Interface mutations in a minibinder against a DUF7736 domain-containing protein

The target was a DUF7736 domain-containing protein with the sequence: MTSSRKEFPMATVLTVVTGTFLVPLQQVQDLVQHMTGGPVPPHLIRQASRACRDYLREQYGWMAGVSLNPDEEDSAKWLAYWEKERGATMGVPVMPQGRFVIADPIAEFAKAGGFGGDQ

Its site combined helices and loops, and was approached by a helical, 73-residue minibinder with the starting sequence: SLFEKVKKKIERLKKRAEDPGLDEIKDQVEFYESYNEFMADSEDAVKEVNEALDHIEKVLDKFKKLQEKKKKQ

Structure prediction before any mutation:
Amino acid sequence: MTSSRKEFPMATVLTVVTGTFLVPLQQVQDLVQHMTGGPVPPHLIRQASRACRDYLREQYGWMAGVSLNPDEEDSAKWLAYWEKERGATMGVPVMPQGRFVIADPIAEFAKAGGFGGDQ
Amino acid sequence: SLFEKVKKKIERLKKRAEDPGLDEIKDQVEFYESYNEFMADSEDAVKEVNEALDHIEKVLDKFKKLQEKKKKQ
């Protein structure tokens, strides 16, 4: 409860870690919204996902060496290997506040409360 | 088809995102392009991509207005 950890499928986590889709987008969005501690609008999902990937690779040393090239590997076999080694799910922390830094001018507009809205 | 309409919208938005300062938006449009191809057989996923691209288009419109306001300062 105090750690704010939430269980996610390993396939979802590894989609973020590798940048290669293994799951539907809604699962990726759920993970990045959990890790960033707030809603992630459609124009920020890629940026949020990259921040989450970097954080996960820092927190879990084994993830630093994890990659997937779907042209060279069978993605289903690759995923099954990691699910066997590390589990079908894992607990995922929330990132410290400030770790996801919005770096584009549209995000500053969004922070001011205006998507498609009047300012 | 919806898939082909979405592919055309992706190309249009990539062109709009070529302006300086919009590299992250271009990356986001390319992210949806990749997902559209990954889930091309899912009508629901293609609809999801279309809705996200409409949102991005609205955000690009607001970004242009923000840039114009900052130039006046």

On the target, the site included a hydrophobic stretch from F21 to L25, a segment from P42 to R50 bearing two arginines, and a nonpolar patch around I106 and F109. All structures and changes in binding were computed, and none was checked by measurement. Each variant was made from, and compared with, the best design so far, termed the reference.

The first variant combined E to K at position 48, V to R at position 59 and L to I at position 60. Binder E48 had rested on target L25, and V59 on target H43 and I106, while L60 had no stable contact. The variant showed greatly reduced predicted binding. No reliable pose was obtained. A long, charged arginine may have fitted poorly in the valine's place, but its effect was not isolated.

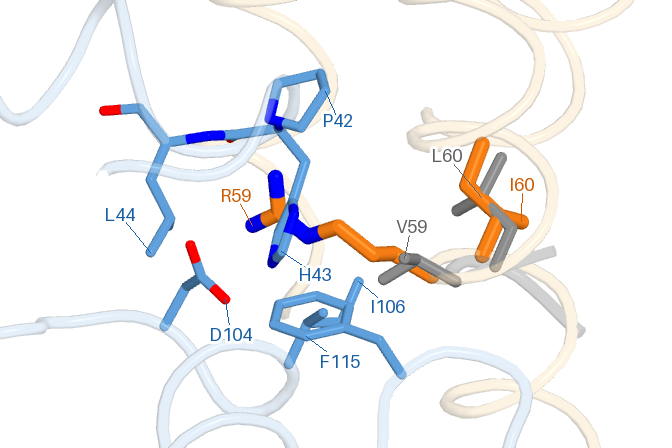
V to R at position 59 and L to I at position 60, overlaid on the reference pose, with old side chains gray, new ones orange and target residues, including H43 and I106, blue. Each close-up shows one of several predicted models, with close polar atoms joined by dashes; the text follows the consensus of the predictions, so the two can differ.

The next carried E to H at position 24, Y to E at position 35 and H to N at position 55. Binder E24 had formed a salt bridge with target R50, Y35 had touched target F21, P24 and L25, and H55 had met target P42 and H43. The mutations were predicted to render the binder far less potent at binding. The complex could not be modelled with confidence, possibly because three contact points were disturbed together.

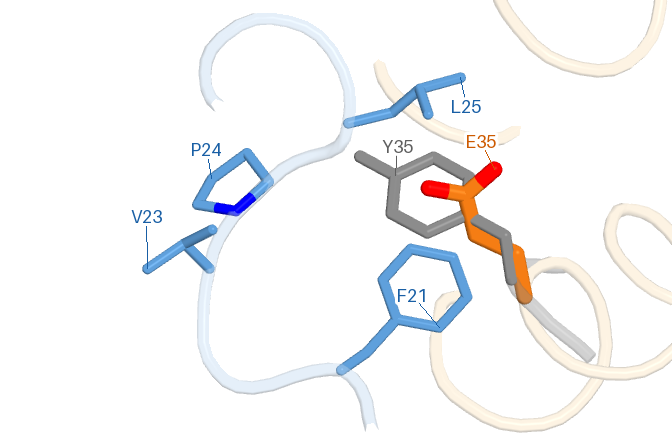
Y to E at position 35, overlaid on the reference pose near target F21, P24 and L25.

F to Y at position 31 added a hydroxyl to a ring lying against target F21, L25, I45 and R46. In its presence, modelled binding appeared enhanced, and this variant became the reference. The tyrosine touched the same residues, so the contacts did not explain the gain.

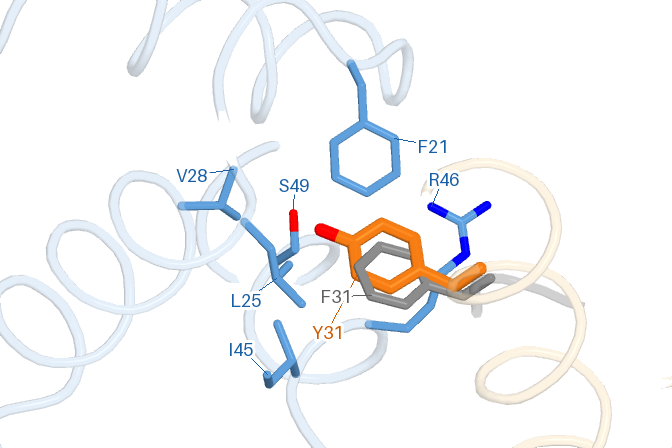
F to Y at position 31, with target F21, L25, I45 and R46.

L to Y at position 22, Q to W at position 28 and Q to K at position 67 were tested together. Binder L22 had touched target P105, and Q67 target F109, while Q28 had hydrogen-bonded to the target backbone at P42, I45 and R46. Following these mutations, the binder was expected to bind far less tightly. It shifted, with Y22 on target F109, W28 on target H43 and P105, and K67 disengaged. The bulky tryptophan made none of the backbone bonds, which may have contributed.

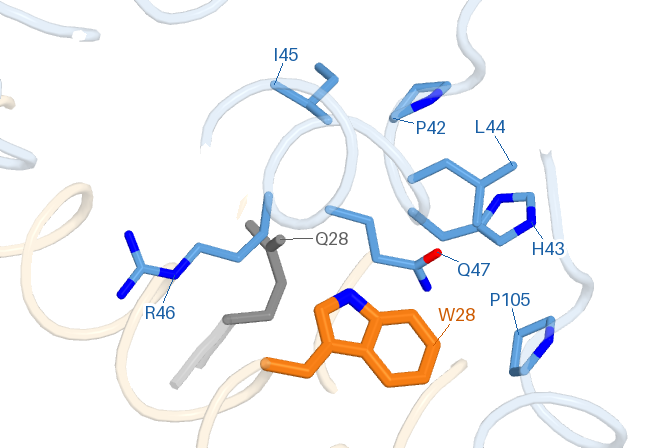
Q to W at position 28, with target P42, H43, R46 and P105.

Q to M at position 28 replaced the same backbone-bonding glutamine on its own. Predicted affinity stood below that of the reference. Methionine lay along target H43, L44, I45 and R46 without hydrogen bonds, suggesting that nonpolar packing was a poor substitute for an amide against this exposed backbone.

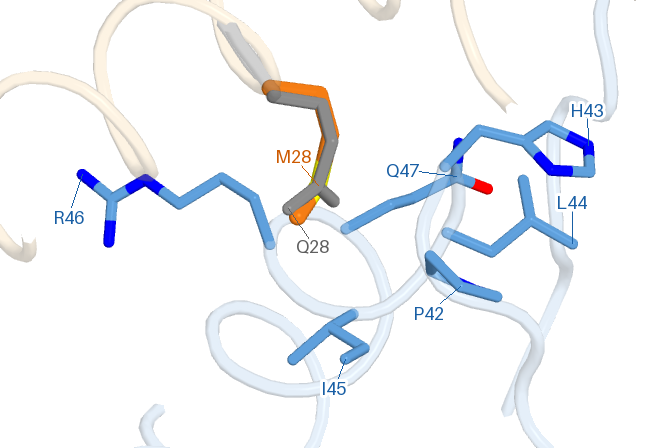
Q to M at position 28, with target residues P42 to Q47.

Another variant combined Y to V at position 31, S to Y at position 34 and Y to S at position 35. Both binder tyrosines had contacted target F21 and L25, among other residues, while S34 had only grazed target F21. The variant showed sharply reduced binding in the prediction. It had no dependable pose, perhaps because a new ring at position 34 could not replace the two removed.

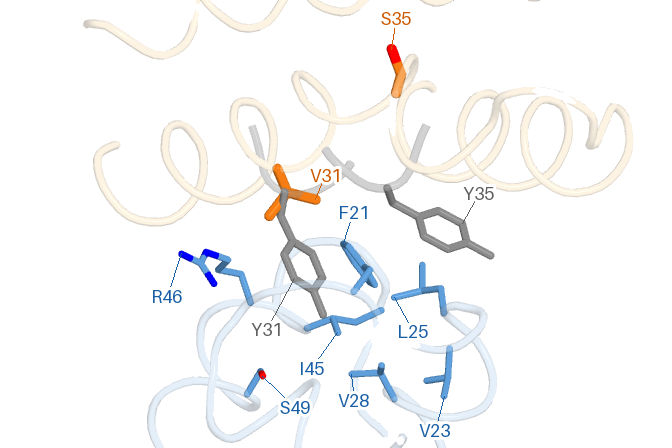
Y to V at position 31 and Y to S at position 35, overlaid on the reference pose near target F21, L25 and I45.

Y to F at position 35 removed the hydroxyl from a residue that had hydrogen-bonded to the backbone of target L25. This was predicted to make the binder less potent at binding. Phenylalanine still covered target F21, P24 and L25, so the missing hydrogen bond was the likely cost.

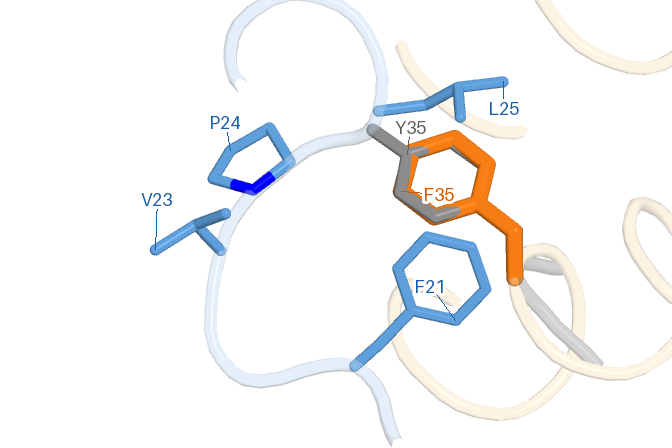
Y to F at position 35, with target F21, P24 and L25.

Near the binder's C terminus, Q to V at position 67, K to L at position 69 and Q to W at position 73 were combined. Q67 had contacted target F109, and K69 and, marginally, Q73 had reached target F115. With these mutations, computed binding appeared essentially unaffected, and the reference was retained. Binder V67 kept its contact, whereas L69 and W73 found no lasting partner, suggesting little use for extra hydrophobicity there.

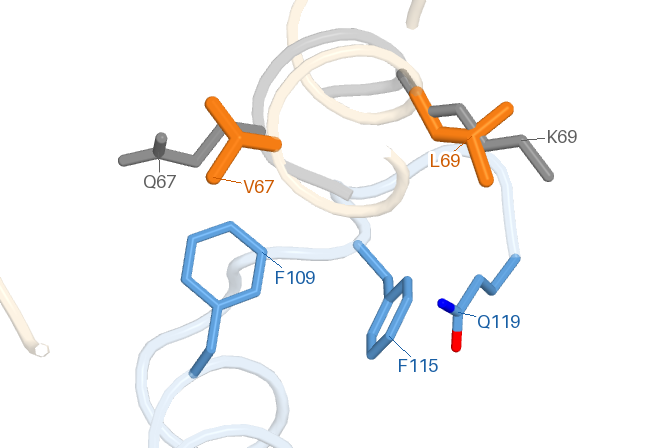
Q to V at position 67 and K to L at position 69, with target F109 and F115.

Y to A at position 35 removed both the ring that lay on target F21, P24 and L25 and its backbone hydrogen bond. Following this mutation, the binder was expected to bind more tightly, and it became the reference. A35 still touched target F21 and L25, and the pose shifted, bringing binder M39, E48 and E51 onto target P24, Q26 and P42, respectively. Binder I25 lost contacts, and Q28 its backbone bonds. Alanine may have allowed a reseating that outweighed these losses, whereas phenylalanine had kept the bulk without the bond.

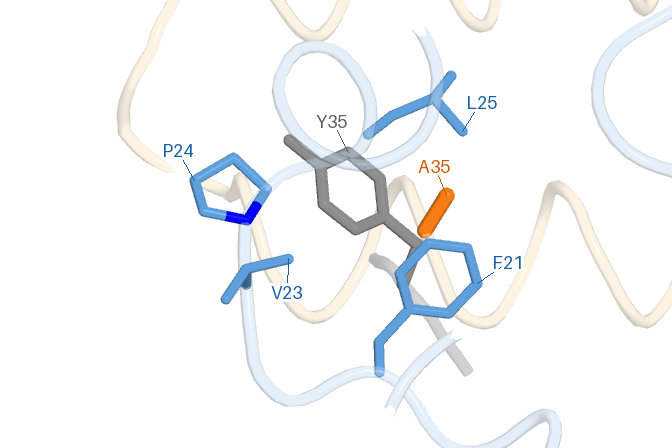
Y to A at position 35, with target F21, P24 and L25.

Q to N at position 28, M to S at position 39 and I to V at position 56 followed. In the reference, Q28 touched only target R46, M39 lay on target P24, and I56 had no consistent partner. Predicted affinity stood above that of the reference, and all three mutations were carried forward. In a pose that moved again, N28 hydrogen-bonded to the target backbone at P42, I45 and R46, V56 met target H43, and S39 left the interface. The shorter amide plausibly suited the new spacing, although no single mutation could be credited.

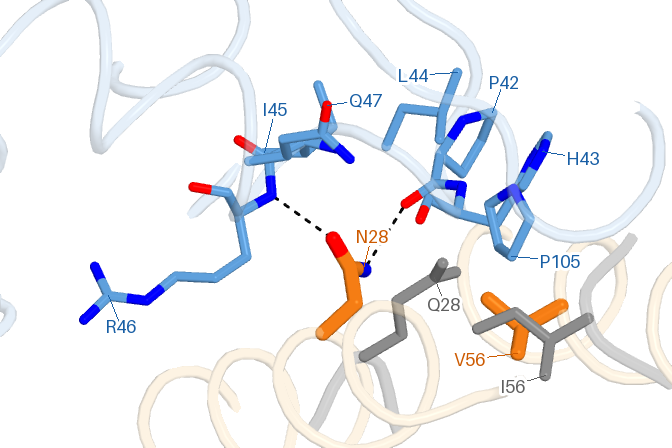
Q to N at position 28 and I to V at position 56, with target P42, H43, I45 and R46.

Y to F at position 31 reverted a tyrosine that now touched target F21, I45 and R46 and hydrogen-bonded to target S49. The variant showed about the same predicted binding and was not adopted. Phenylalanine lost the bond but added contact with target L25, possibly an even trade. Tyrosine's earlier advantage thus seemed to depend on the surrounding design.

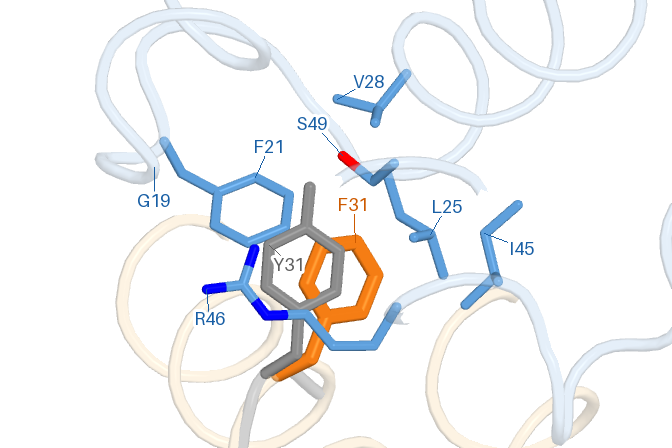
Y to F at position 31, with target F21, L25, I45 and S49.

E to T at position 48 shortened a residue that had rested against target Q26 and hydrogen-bonded to its backbone. The mutation was predicted to leave the binder much less potent at binding. Threonine touched target L25 instead. Despite some new contacts elsewhere, binder D27 lost its salt bridge to target R50, and N28 its bond to target I45. Glutamate's reach may have helped keep the wider interface aligned.

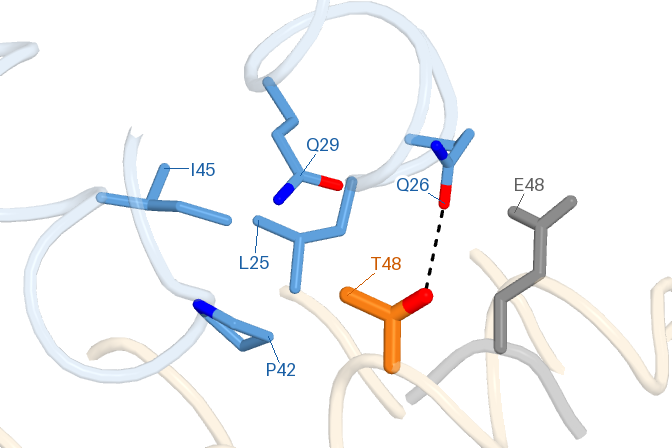
E to T at position 48, with target L25, Q26 and Q29.

F to Q at position 38 replaced a ring spanning target F21, L22, V23 and P24. In its presence, modelled binding appeared greatly diminished. Glutamine reached the same residues, but a polar amide probably covered this hydrophobic loop less favorably than a flat aromatic face. The links from binder D27 to target R50 and from binder N28 to target I45 were again lost.

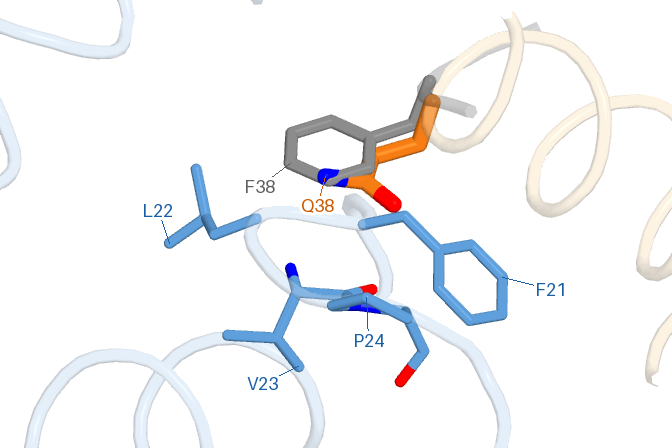
F to Q at position 38, with target F21, L22, V23 and P24.

A to Y at position 35 and V to T at position 59 were then combined with F to Q at position 38. Binder A35 had touched target F21, F38 the loop beginning there, and V59 target H43 and I106. After these mutations, the binder was expected to bind much less tightly. Y35 regained its bond to the backbone of target L25, and T59 kept the valine's partners. Q38 hydrogen-bonded to the backbone of target F21 but left the rest of the loop, suggesting that added polar bonds did not replace nonpolar coverage.

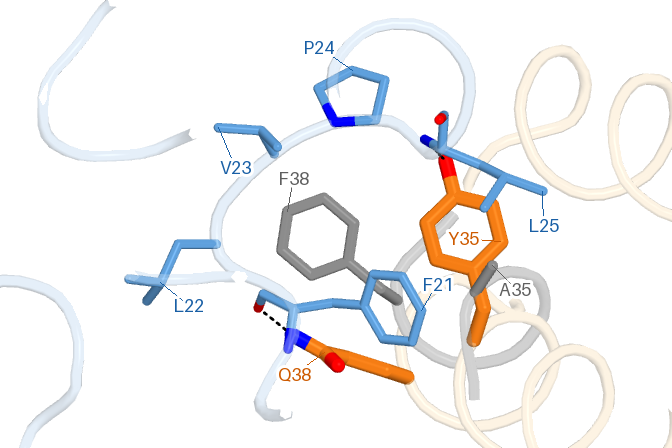
F to Q at position 38 and A to Y at position 35, with target residues F21 to L25.

Alone, V to T at position 59 exchanged a methyl for a hydroxyl beside target H43 and I106. Computed affinity fell below that of the reference. The binder shifted, T59 moved onto target P105, and the salt bridge from binder D27 to target R50 disappeared. Since the two side chains are similar in shape, polarity was the likely cause.

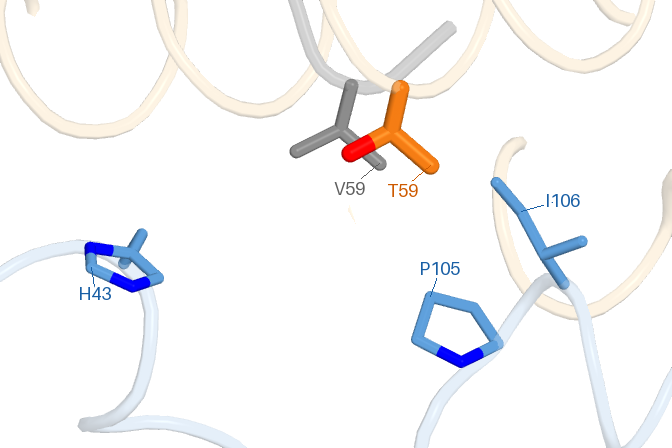
V to T at position 59, with target H43, P105 and I106.

A to Y at position 35 and F to Q at position 38 were also tested with H to D at position 55. Binder A35 and F38 had faced the target's F21 loop, and H55 had touched target P42 and hydrogen-bonded to target H43. The variant showed reduced predicted binding. Y35 and Q38 made the same contacts as in the previous combination, and D55 retained only target P42. Lost packing probably contributed, but the contacts did not explain why the penalty was smaller than in the other Q38 variants.

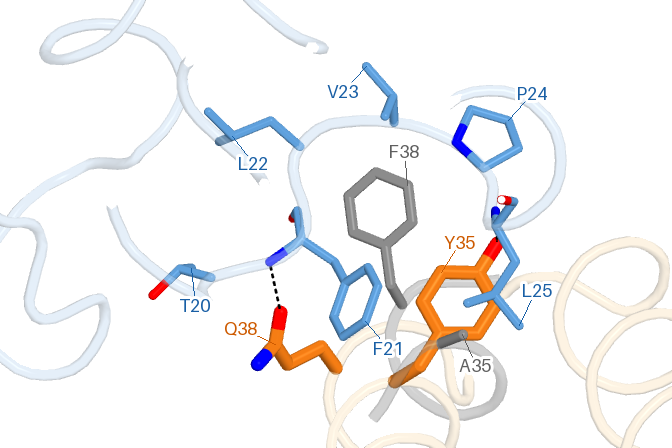
F to Q at position 38 and A to Y at position 35, with target residues T20 to L25.

V to S at position 56 altered a side chain seated against target H43. The mutation was predicted to render the binder less potent at binding. Serine only brushed target I106, the pose changed, and binder D27 and N28 lost interactions. A small polar residue probably gave too little support against the histidine ring.

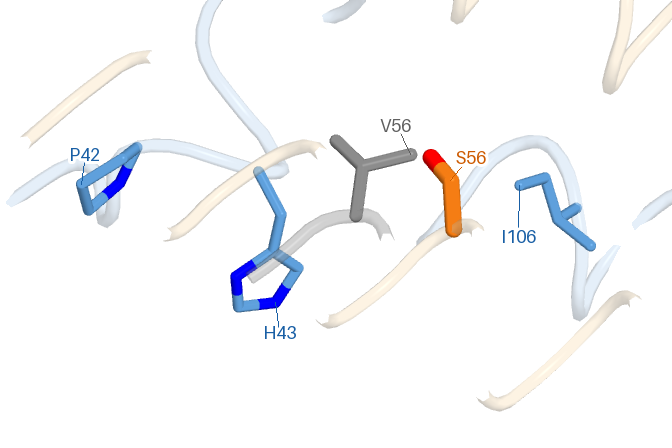
V to S at position 56, with target P42, H43 and I106.

P to A at position 20 changed a residue in the binder's first helix that had no persistent target contact. With this mutation, computed binding appeared enhanced, and the variant became the reference. Alanine also stayed off the target, but binder L22 gained contact with target P105 and I106, and N28 with target L44. Removing proline's backbone constraint may have let the adjoining loop settle closer.

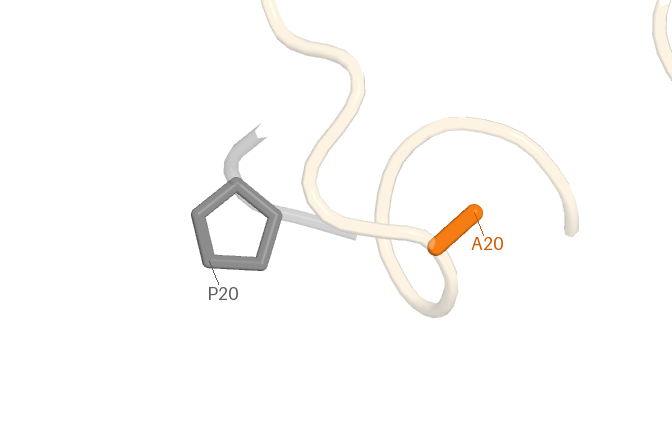
P to A at position 20, with the earlier binder overlaid on the new pose and no target residue near enough to show.

K to A at position 69 truncated a lysine lying against target F115. Following this mutation, the binder was expected to bind about as tightly as the reference, which was kept. Alanine made no stable contact, implying that this peripheral interaction contributed little.

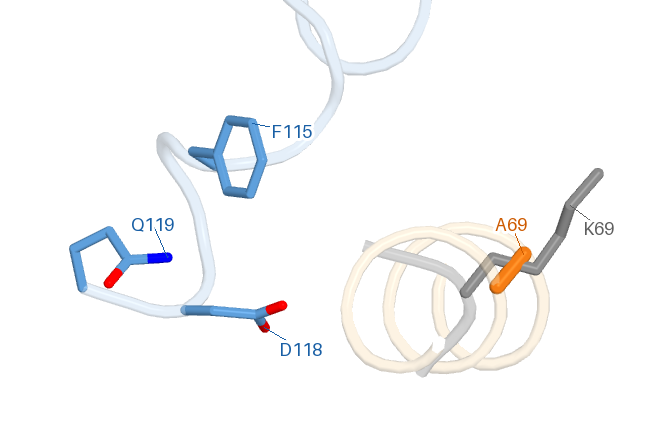
K to A at position 69, with target F115, D118 and Q119.

The best design overall carried A20, N28, Y31, A35, S39 and V56 in place of the starting residues, and its predicted binding was far better than that of the start. Its interface was modelled with confidence, and its sequence was: SLFEKVKKKIERLKKRAEDAGLDEIKDNVEYYESANEFSADSEDAVKEVNEALDHVEKVLDKFKKLQEKKKKQ

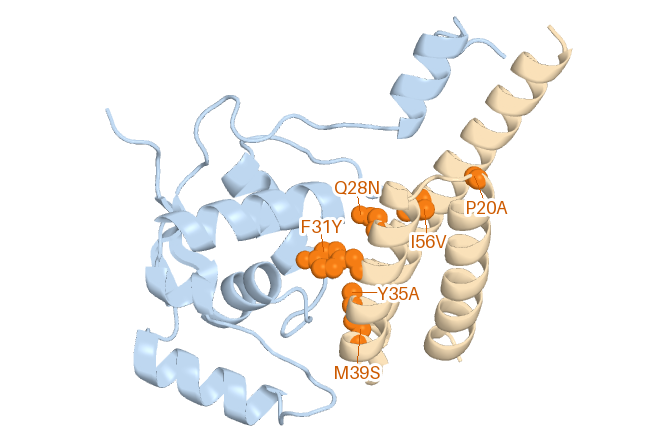
The final complex, with the target pale blue, the binder pale orange and side chains that differ from the start as orange spheres.

Taken together, the predictions favored an interface carried by the binder's second and third helices. On the second, they favored phenylalanine at position 38 over the target loop from F21 to P24, and an aromatic ring at position 31 against target F21, I45 and R46, where tyrosine matched or exceeded phenylalanine. An amide at position 28 suited the target backbone from P42 to R46. Alanine was preferred at position 35, ahead of tyrosine and then phenylalanine. Acidic residues at positions 24 and 27 paired with target R50, although neither was tested alone.

On the third helix, the predictions favored glutamate at position 48, reaching the backbone of target Q26, and compact nonpolar side chains at positions 56 and 59 against target H43. Away from the interface, alanine was preferred to proline at position 20, while the C-terminal mutations tested by themselves made little difference. The substitutions to avoid, by these predictions, were hydrophobic replacements for the amide at position 28, a short side chain such as threonine at position 48, and polar replacements at positions 38, 56 and 59.